A binder for this site on a bacterial globin domain-containing protein has to satisfy two kinds of chemistry at once. Nonpolar side chains that favor burial lie among glutamines, lysines and exposed backbone, polar groups that need new partners when they lose their water.

The target sequence: MSPDTTTHVQTSWEKIKPISEQAAQLFYGRLFEVYPEVRPMFKGDMKAQGRMLMAILSNAVDSLNKLEAIVQPVKNMGARHAGYGVNPGDYDKVAAALLWTLGQGLGDDFTPEVKAAWVEVYTLLADTMQAGAAEQAV

The starting binder, a nanobody: QWQLVESGGGLVQAGGSLRLSCTASGFTSSKSNMGWYRQTAGNEREWVAFILVTGITLFADSVKGRFTISRDNAKNTVYLQMNSLKPEDTAVYYCAAREYTRLGEEHWGQGTPVTVSS

Folding the sequences together gives this model.
Amino acid sequence: MSPDTTTHVQTSWEKIKPISEQAAQLFYGRLFEVYPEVRPMFKGDMKAQGRMLMAILSNAVDSLNKLEAIVQPVKNMGARHAGYGVNPGDYDKVAAALLWTLGQGLGDDFTPEVKAAWVEVYTLLADTMQAGAAEQAV
Amino acid sequence: QWQLVESGGGLVQAGGSLRLSCTASGFTSSKSNMGWYRQTAGNEREWVAFILVTGITLFADSVKGRFTISRDNAKNTVYLQMNSLKPEDTAVYYCAAREYTRLGEEHWGQGTPVTVSS
Repeated sequence: MSPDTTTHVQTSWEKIKPISEQAAQLFYGRLFEVYPEVRPMFKGDMKAQGRMLMAILSNAVDSLNKLEAIVQPVKNMGARHAGYGVNPGDYDKVAAALLWTLGQGLGDDFTPEVKAAWVEVYTLLADTMQAGAAEQAV
Repeated sequence: QWQLVESGGGLVQAGGSLRLSCTASGFTSSKSNMGWYRQTAGNEREWVAFILVTGITLFADSVKGRFTISRDNAKNTVYLQMNSLKPEDTAVYYCAAREYTRLGEEHWGQGTPVTVSS
């Protein structure tokens, strides 16, 4: 992970953290509006799921300088999501909703460079999750 | 120096309307994610409505369809229009700007009390 990518993601995330509850609501609203087919995968309390999503993202962003510390937790999360029936294409739907949400909270601060940095980080997390799912299969 | 000043609170009967104003000074409100929180005695503050830098508005479930939020950039002011008020909406309403200052302080107004009588 390049220092520029880490800086872009961490700096922009500090601007989202104060509105994390609002960002979570916006993210799920966008995800379900554009990709209604994923709604059945989300069960239970959406407010609690929003808080968990924001906590997981915050931990991942804080750990960009020491990614080895989150590899196994992220793999474990991927294995759990495979048990829910999440397909590889579903990670792209989540990425689209997440990037759109960041753009709404950041406005002009969501530059092409910041967006590219978030794409790189999300791709790494999604690949790690899918690797965890594959390891659990035989 | 940075300030948020709320106004427009008061006593209103159930079913009535109020418009709260939050005027910012020392910073440009249109460059901040801004919103409203409310607090009843003995409880934590809860968010009510937000307007993002892009103009997107968000509402807590308890107020959706009854409250709207808007921004007047010329006046550096954010408005909360509260319609169809219920006694449960009785609270002190706080305006907030979600940016860090140099000292890491959160930015709140002083609060404006709203009482909704049955």

Residues are numbered sequentially along each chain, without an antibody numbering scheme. All structures and binding changes here are computed predictions, with none measured in the lab.

At the start, the nanobody's CDR2 loop lies against target I19, Q22, L26, W100 and Q104. CDR1 reaches target I19 and G105, CDR3 meets P18 and I19, and the binder's framework W47 rests on target E21, Q22 and Q25. Each candidate is built from the best design so far, the working design, and compared with it.

## Candidate 1: N33→R and Y100→L

Together, N33→R in CDR1 and Y100→L in CDR3 are predicted to impair binding severely. Binder N33 sits against target I19 and hydrogen-bonds to the G105 backbone, while binder Y100 has no steady contact. The variant cannot be placed reliably. Losing the asparagine is the likelier cause, though the two effects are not separated.

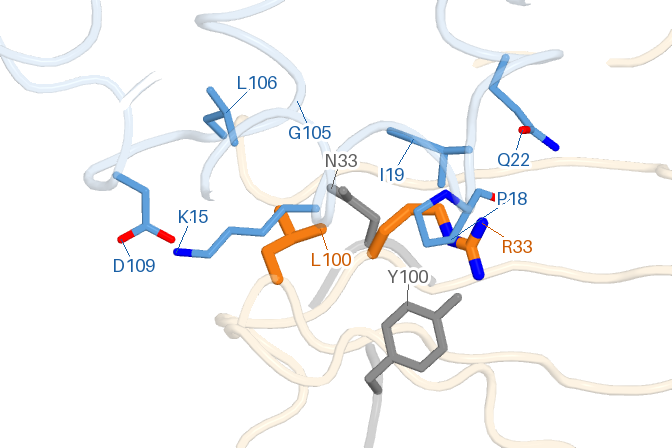
N33→R and Y100→L, laid onto the earlier pose near target I19 and G105, with old side chains gray, new ones orange and target residues blue. In every panel, a dashed line is a polar contact in that particular model; the text follows the consensus of the predictions, so the two can differ.

## Candidate 2: R98→S

R98→S in CDR3 is predicted to improve binding. Arginine lies against target P18 and I19 and hydrogen-bonds to the P18 backbone, whereas serine only grazes this patch. Binder R102 now settles onto P18, so the smaller residue may let the loop fit better. This becomes the working design.

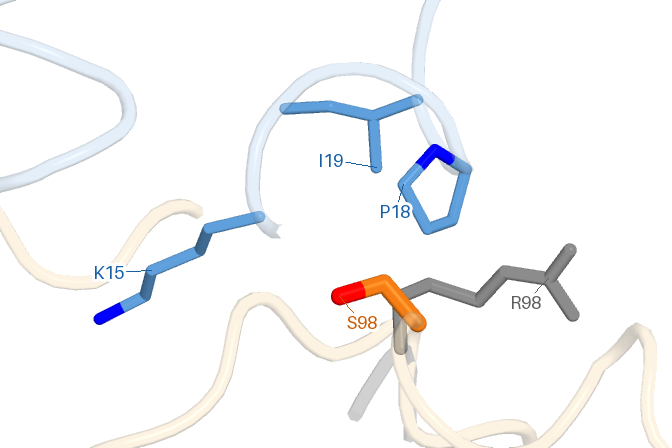
R98→S beside target K15, P18 and I19.

## Candidate 3: N33→W

With N33→W, predicted binding is greatly impaired, and no dependable pose emerges. A bulky indole probably cannot fit where asparagine meets target I19 and the G105 backbone.

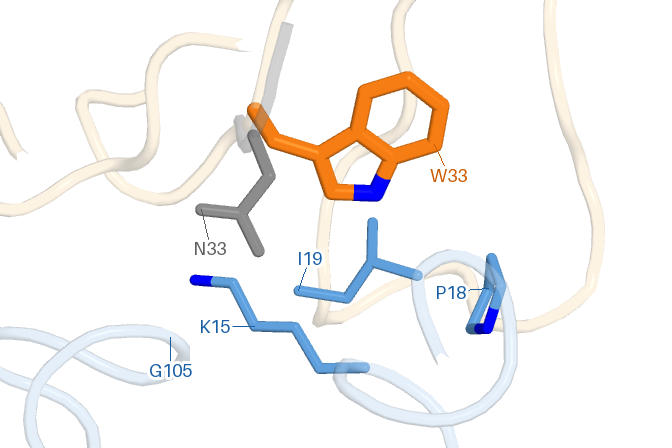
N33→W, overlaid on the earlier pose near target I19 and G105.

## Candidate 4: L52→N

The CDR2 substitution L52→N is predicted to impair binding sharply. Leucine rests against target Q104, while the variant's placement is uncertain. Asparagine is similar in size but polar, suggesting that this contact depends on nonpolar surface.

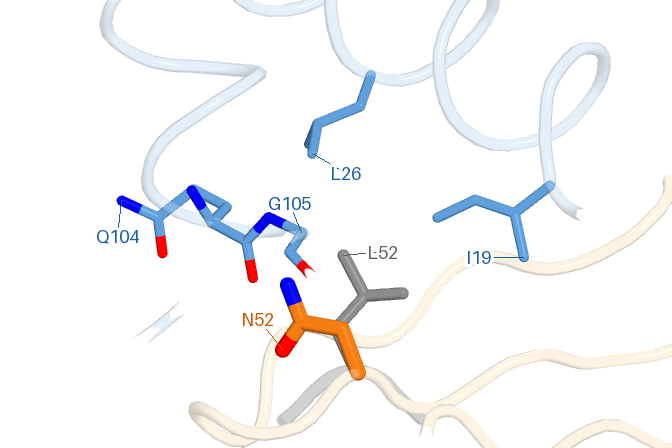
L52→N, overlaid on the earlier pose near target I19, L26 and Q104.

## Candidate 5: F50→L and V53→K

Pairing F50→L with V53→K, both in CDR2, is predicted to impair binding. Leucine keeps phenylalanine's contacts with target I19 and Q22. Where valine only brushes the target, lysine forms a salt bridge with D109 and a hydrogen bond to the L106 backbone.

Binder I56 also gains target W100, but binder N33 loses target I19, and binder W47 loses target E21 and Q25. The new polar bonds may come at the cost of fit elsewhere, although neither substitution can be blamed alone.

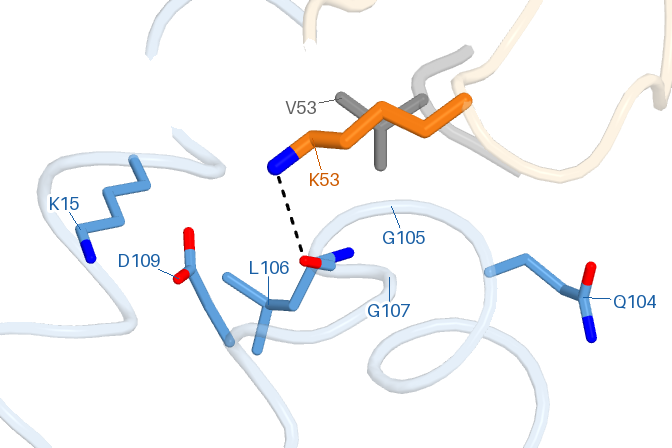
V53→K beside target L106, G107 and D109.

## Candidate 6: L52→D

L52→D is predicted to impair binding heavily, leaving no trustworthy pose. Replacing the leucine against target Q104 would probably strip water from aspartate's charge. Like asparagine, it points to a nonpolar preference here.

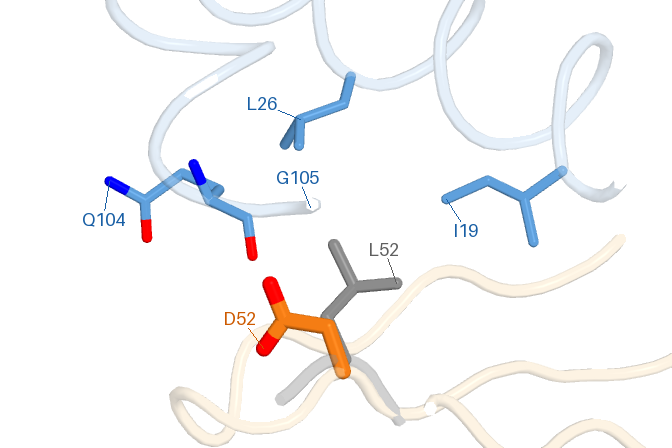
L52→D, overlaid on the earlier pose near target Q104 and G105.

## Candidate 7: R102→Y

In CDR3, R102→Y is predicted to impair binding greatly. Arginine lies along target K17 and P18 and hydrogen-bonds to the K17 backbone, despite that lysine's like charge. The tyrosine variant has no clear placement, perhaps because a rigid ring cannot reproduce arginine's flexible reach.

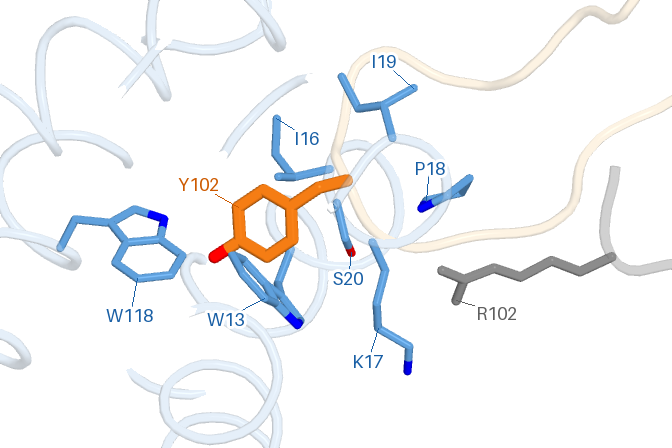
R102→Y, overlaid on the earlier pose near target K17 and P18.

## Candidate 8: V53→T

A large impairment of binding is predicted for V53→T. Valine lightly touches target K15 and the stretch from Q104 to G107, and with threonine the pose becomes unreliable. Trading a methyl for a hydroxyl may carry a desolvation cost, but such faint contacts do not explain the size of the effect.

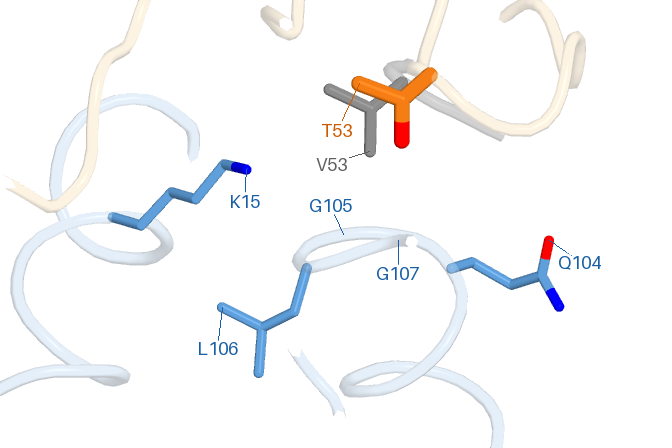
V53→T beside target K15 and Q104 through G107.

## Candidate 9: N33→S and L58→T

Combining N33→S with L58→T in CDR2 is predicted to impair binding. Serine loses the hydrogen bond to target G105 and scarcely reaches I19. Threonine only skims target Q22 and L26, which leucine presses against. Both side chains may be too short, with their shares of the loss unknown.

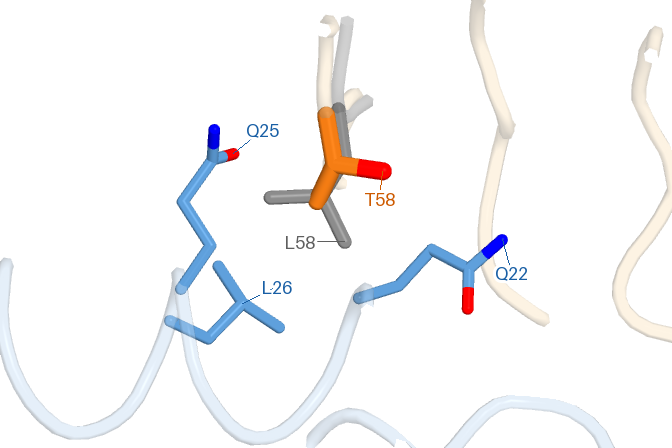
L58→T beside target Q22, Q25 and L26.

## Candidate 10: F59→Y and S98→R

F59→Y in CDR2, made alongside S98→R, is predicted to impair binding. Position 59 keeps its backbone hydrogen bond to target Q25. Arginine regains its contacts with target P18 and I19, while binder R102 loses P18 and binder I56 loses target L26. This mirrors candidate 2 and casts suspicion on the arginine, though tyrosine is never tested alone.

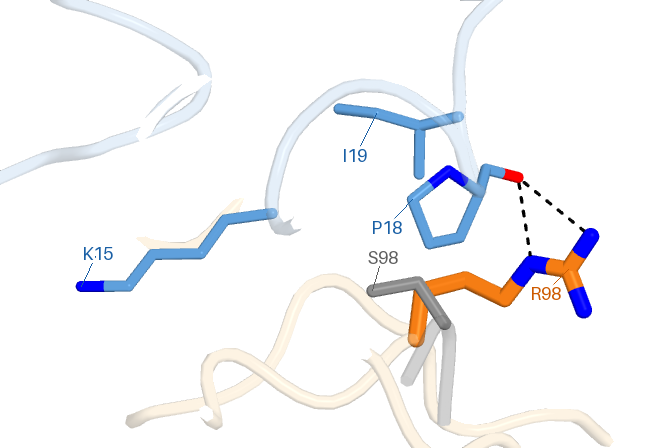
S98→R beside target K15, P18 and I19.

## Candidate 11: S98→W

S98→W is predicted to impair binding severely. Serine's light touch on target K15, P18 and I19 gives way to an uncertain pose. Since both tryptophan and arginine fare worse than serine, space here seems limited.

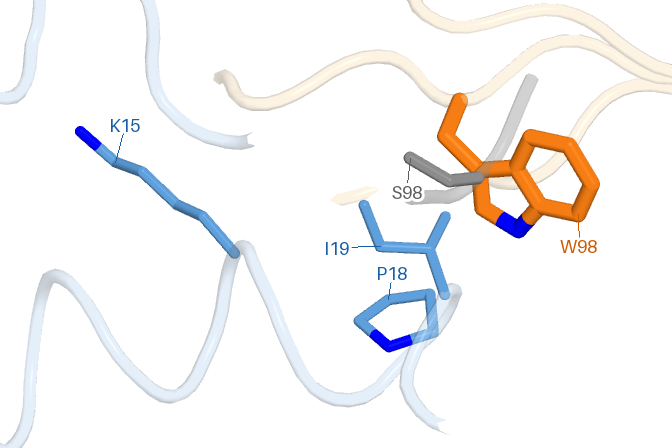
S98→W beside target K15, P18 and I19.

## Candidate 12: N33→Y and R102→Q

Predicted binding is strongly impaired when N33→Y and R102→Q come together, and the variant cannot be positioned with confidence. Both original residues hydrogen-bond to target backbone, at G105 and K17 respectively, so either replacement could be responsible.

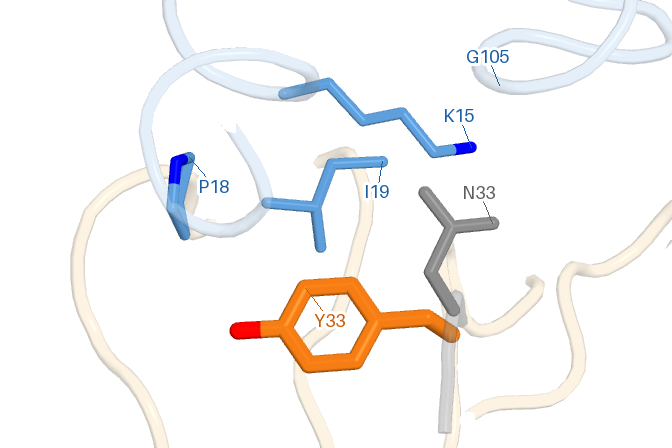
N33→Y, overlaid on the earlier pose near target I19 and G105.

## Candidate 13: T54→A

T54→A in CDR2 is predicted to improve binding. Threonine hydrogen-bonds to both the side chain and backbone of target Q104. Alanine stays against that residue, with a backbone-to-backbone hydrogen bond.

The smaller side chain may let the loops sit closer, since binder N33, V53 and I56 gain packing against target G105, G107 and W100 respectively. In exchange, binder W47 leaves target E21 and Q25, and binder F59 loses its bond to Q25. A54 joins S98 in the working design.

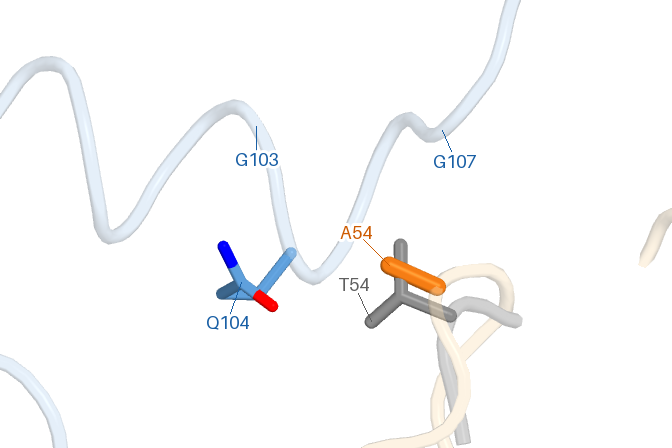
T54→A beside target G103, Q104 and G107.

## Candidate 14: N33→A

N33→A is predicted to impair binding greatly, with no reliable pose. Asparagine now nestles against both target I19 and G105, still bonded to the G105 backbone. Alanine's methyl cannot make that bond, suggesting that smallness alone is not enough.

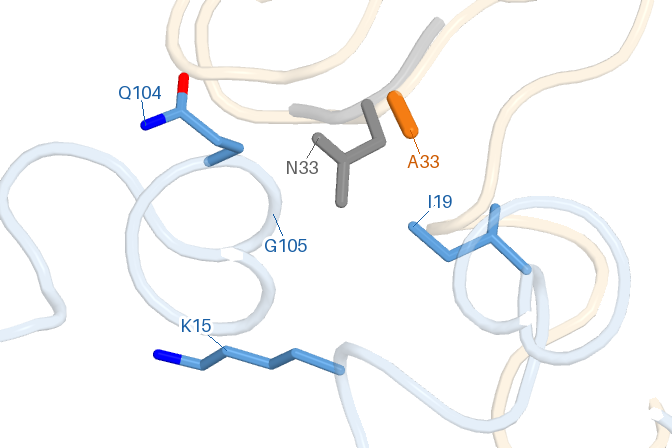
N33→A beside target I19, Q104 and G105.

## Candidate 15: I56→M

For I56→M in CDR2, the prediction is sharply impaired binding. Isoleucine spans target L26, W100 and Q104, but methionine keeps only Q104. Both are nonpolar, so the branched, less flexible shape of isoleucine probably matters.

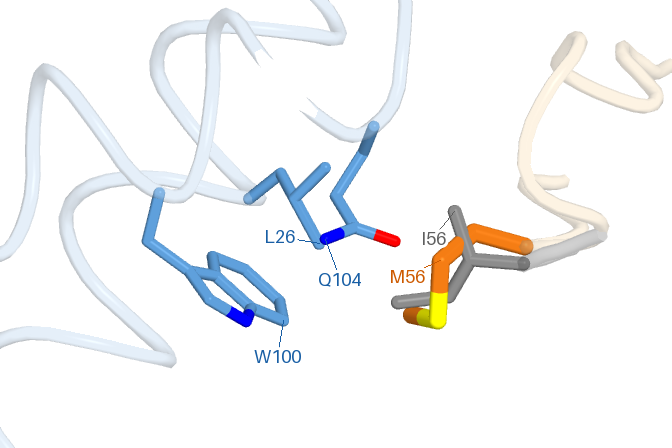
I56→M beside target L26, W100 and Q104.

## Candidate 16: N33→H

N33→H is predicted to impair binding heavily and leaves the pose in doubt. Histidine can donate a hydrogen bond, but its ring may not match asparagine's fit against target I19 and G105.

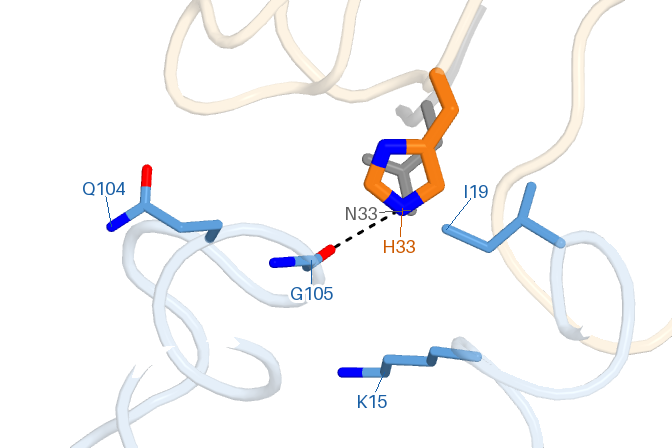
N33→H beside target I19, Q104 and G105.

## Candidate 17: S29→I and F50→L

Together, S29→I in CDR1 and F50→L are predicted to improve binding. Position 29 has no steady target contact before or after, and leucine meets target I19 and Q22 as phenylalanine does. The contacts do not explain the gain, and neither substitution is isolated, since F50→L otherwise appears only with V53→K. Both are carried forward.

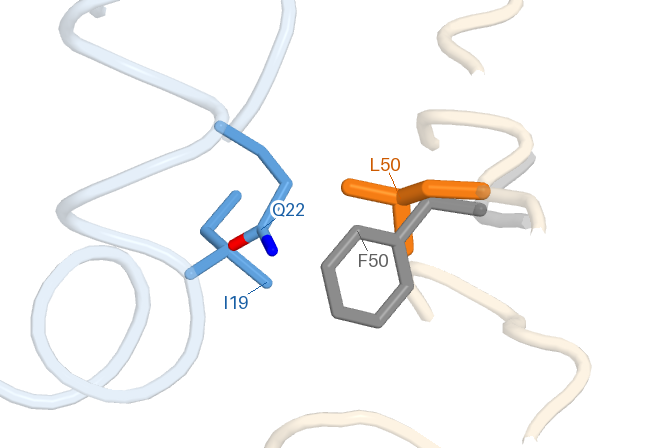
F50→L beside target I19 and Q22.

## The final design and what the target wants

Candidate 17 is the best of the series. It carries S29→I, F50→L, T54→A and R98→S, and is predicted to bind far better than the start, with a confidently modelled interface.

Its sequence: QWQLVESGGGLVQAGGSLRLSCTASGFTISKSNMGWYRQTAGNEREWVALILVAGITLFADSVKGRFTISRDNAKNTVYLQMNSLKPEDTAVYYCAASEYTRLGEEHWGQGTPVTVSS

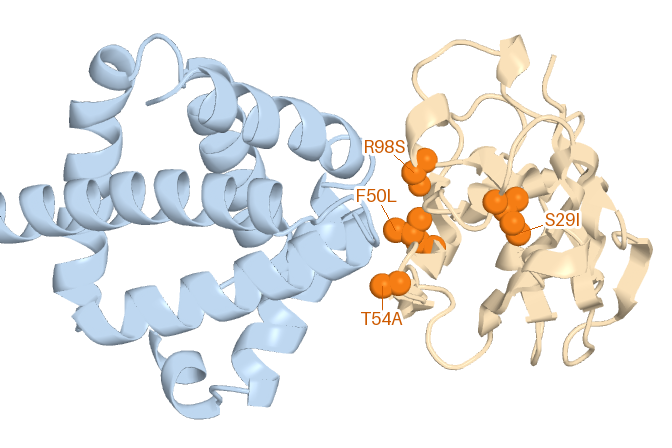
The whole final complex, with the target pale blue, the binder pale orange and side chains that differ from the start as orange spheres.

The predictions favor a compact, nonpolar CDR2 face. Binder L50 covers target I19 and Q22, while L52 and a small A54 meet target Q104. Binder V53 rests on target G107, I56 spans target L26, W100 and Q104, and binder L58 lies across target Q22, Q25 and L26. Polar replacements at 52 and 53 fare poorly, as do methionine at 56 and, in a paired test, threonine at 58.

Around that face, the predictions favor asparagine at binder position 33, bonded to the target's G105 backbone, over every alternative tried. In CDR3 they prefer a small serine at 98 and arginine at 102, against target P18. The final model also has the binder's K31 backbone bonded to target K15, and a salt bridge from binder D61 to target K47, though neither position is varied. The changes to avoid are replacing N33 or R102, adding bulk at 98, and making the nonpolar face of CDR2 more polar.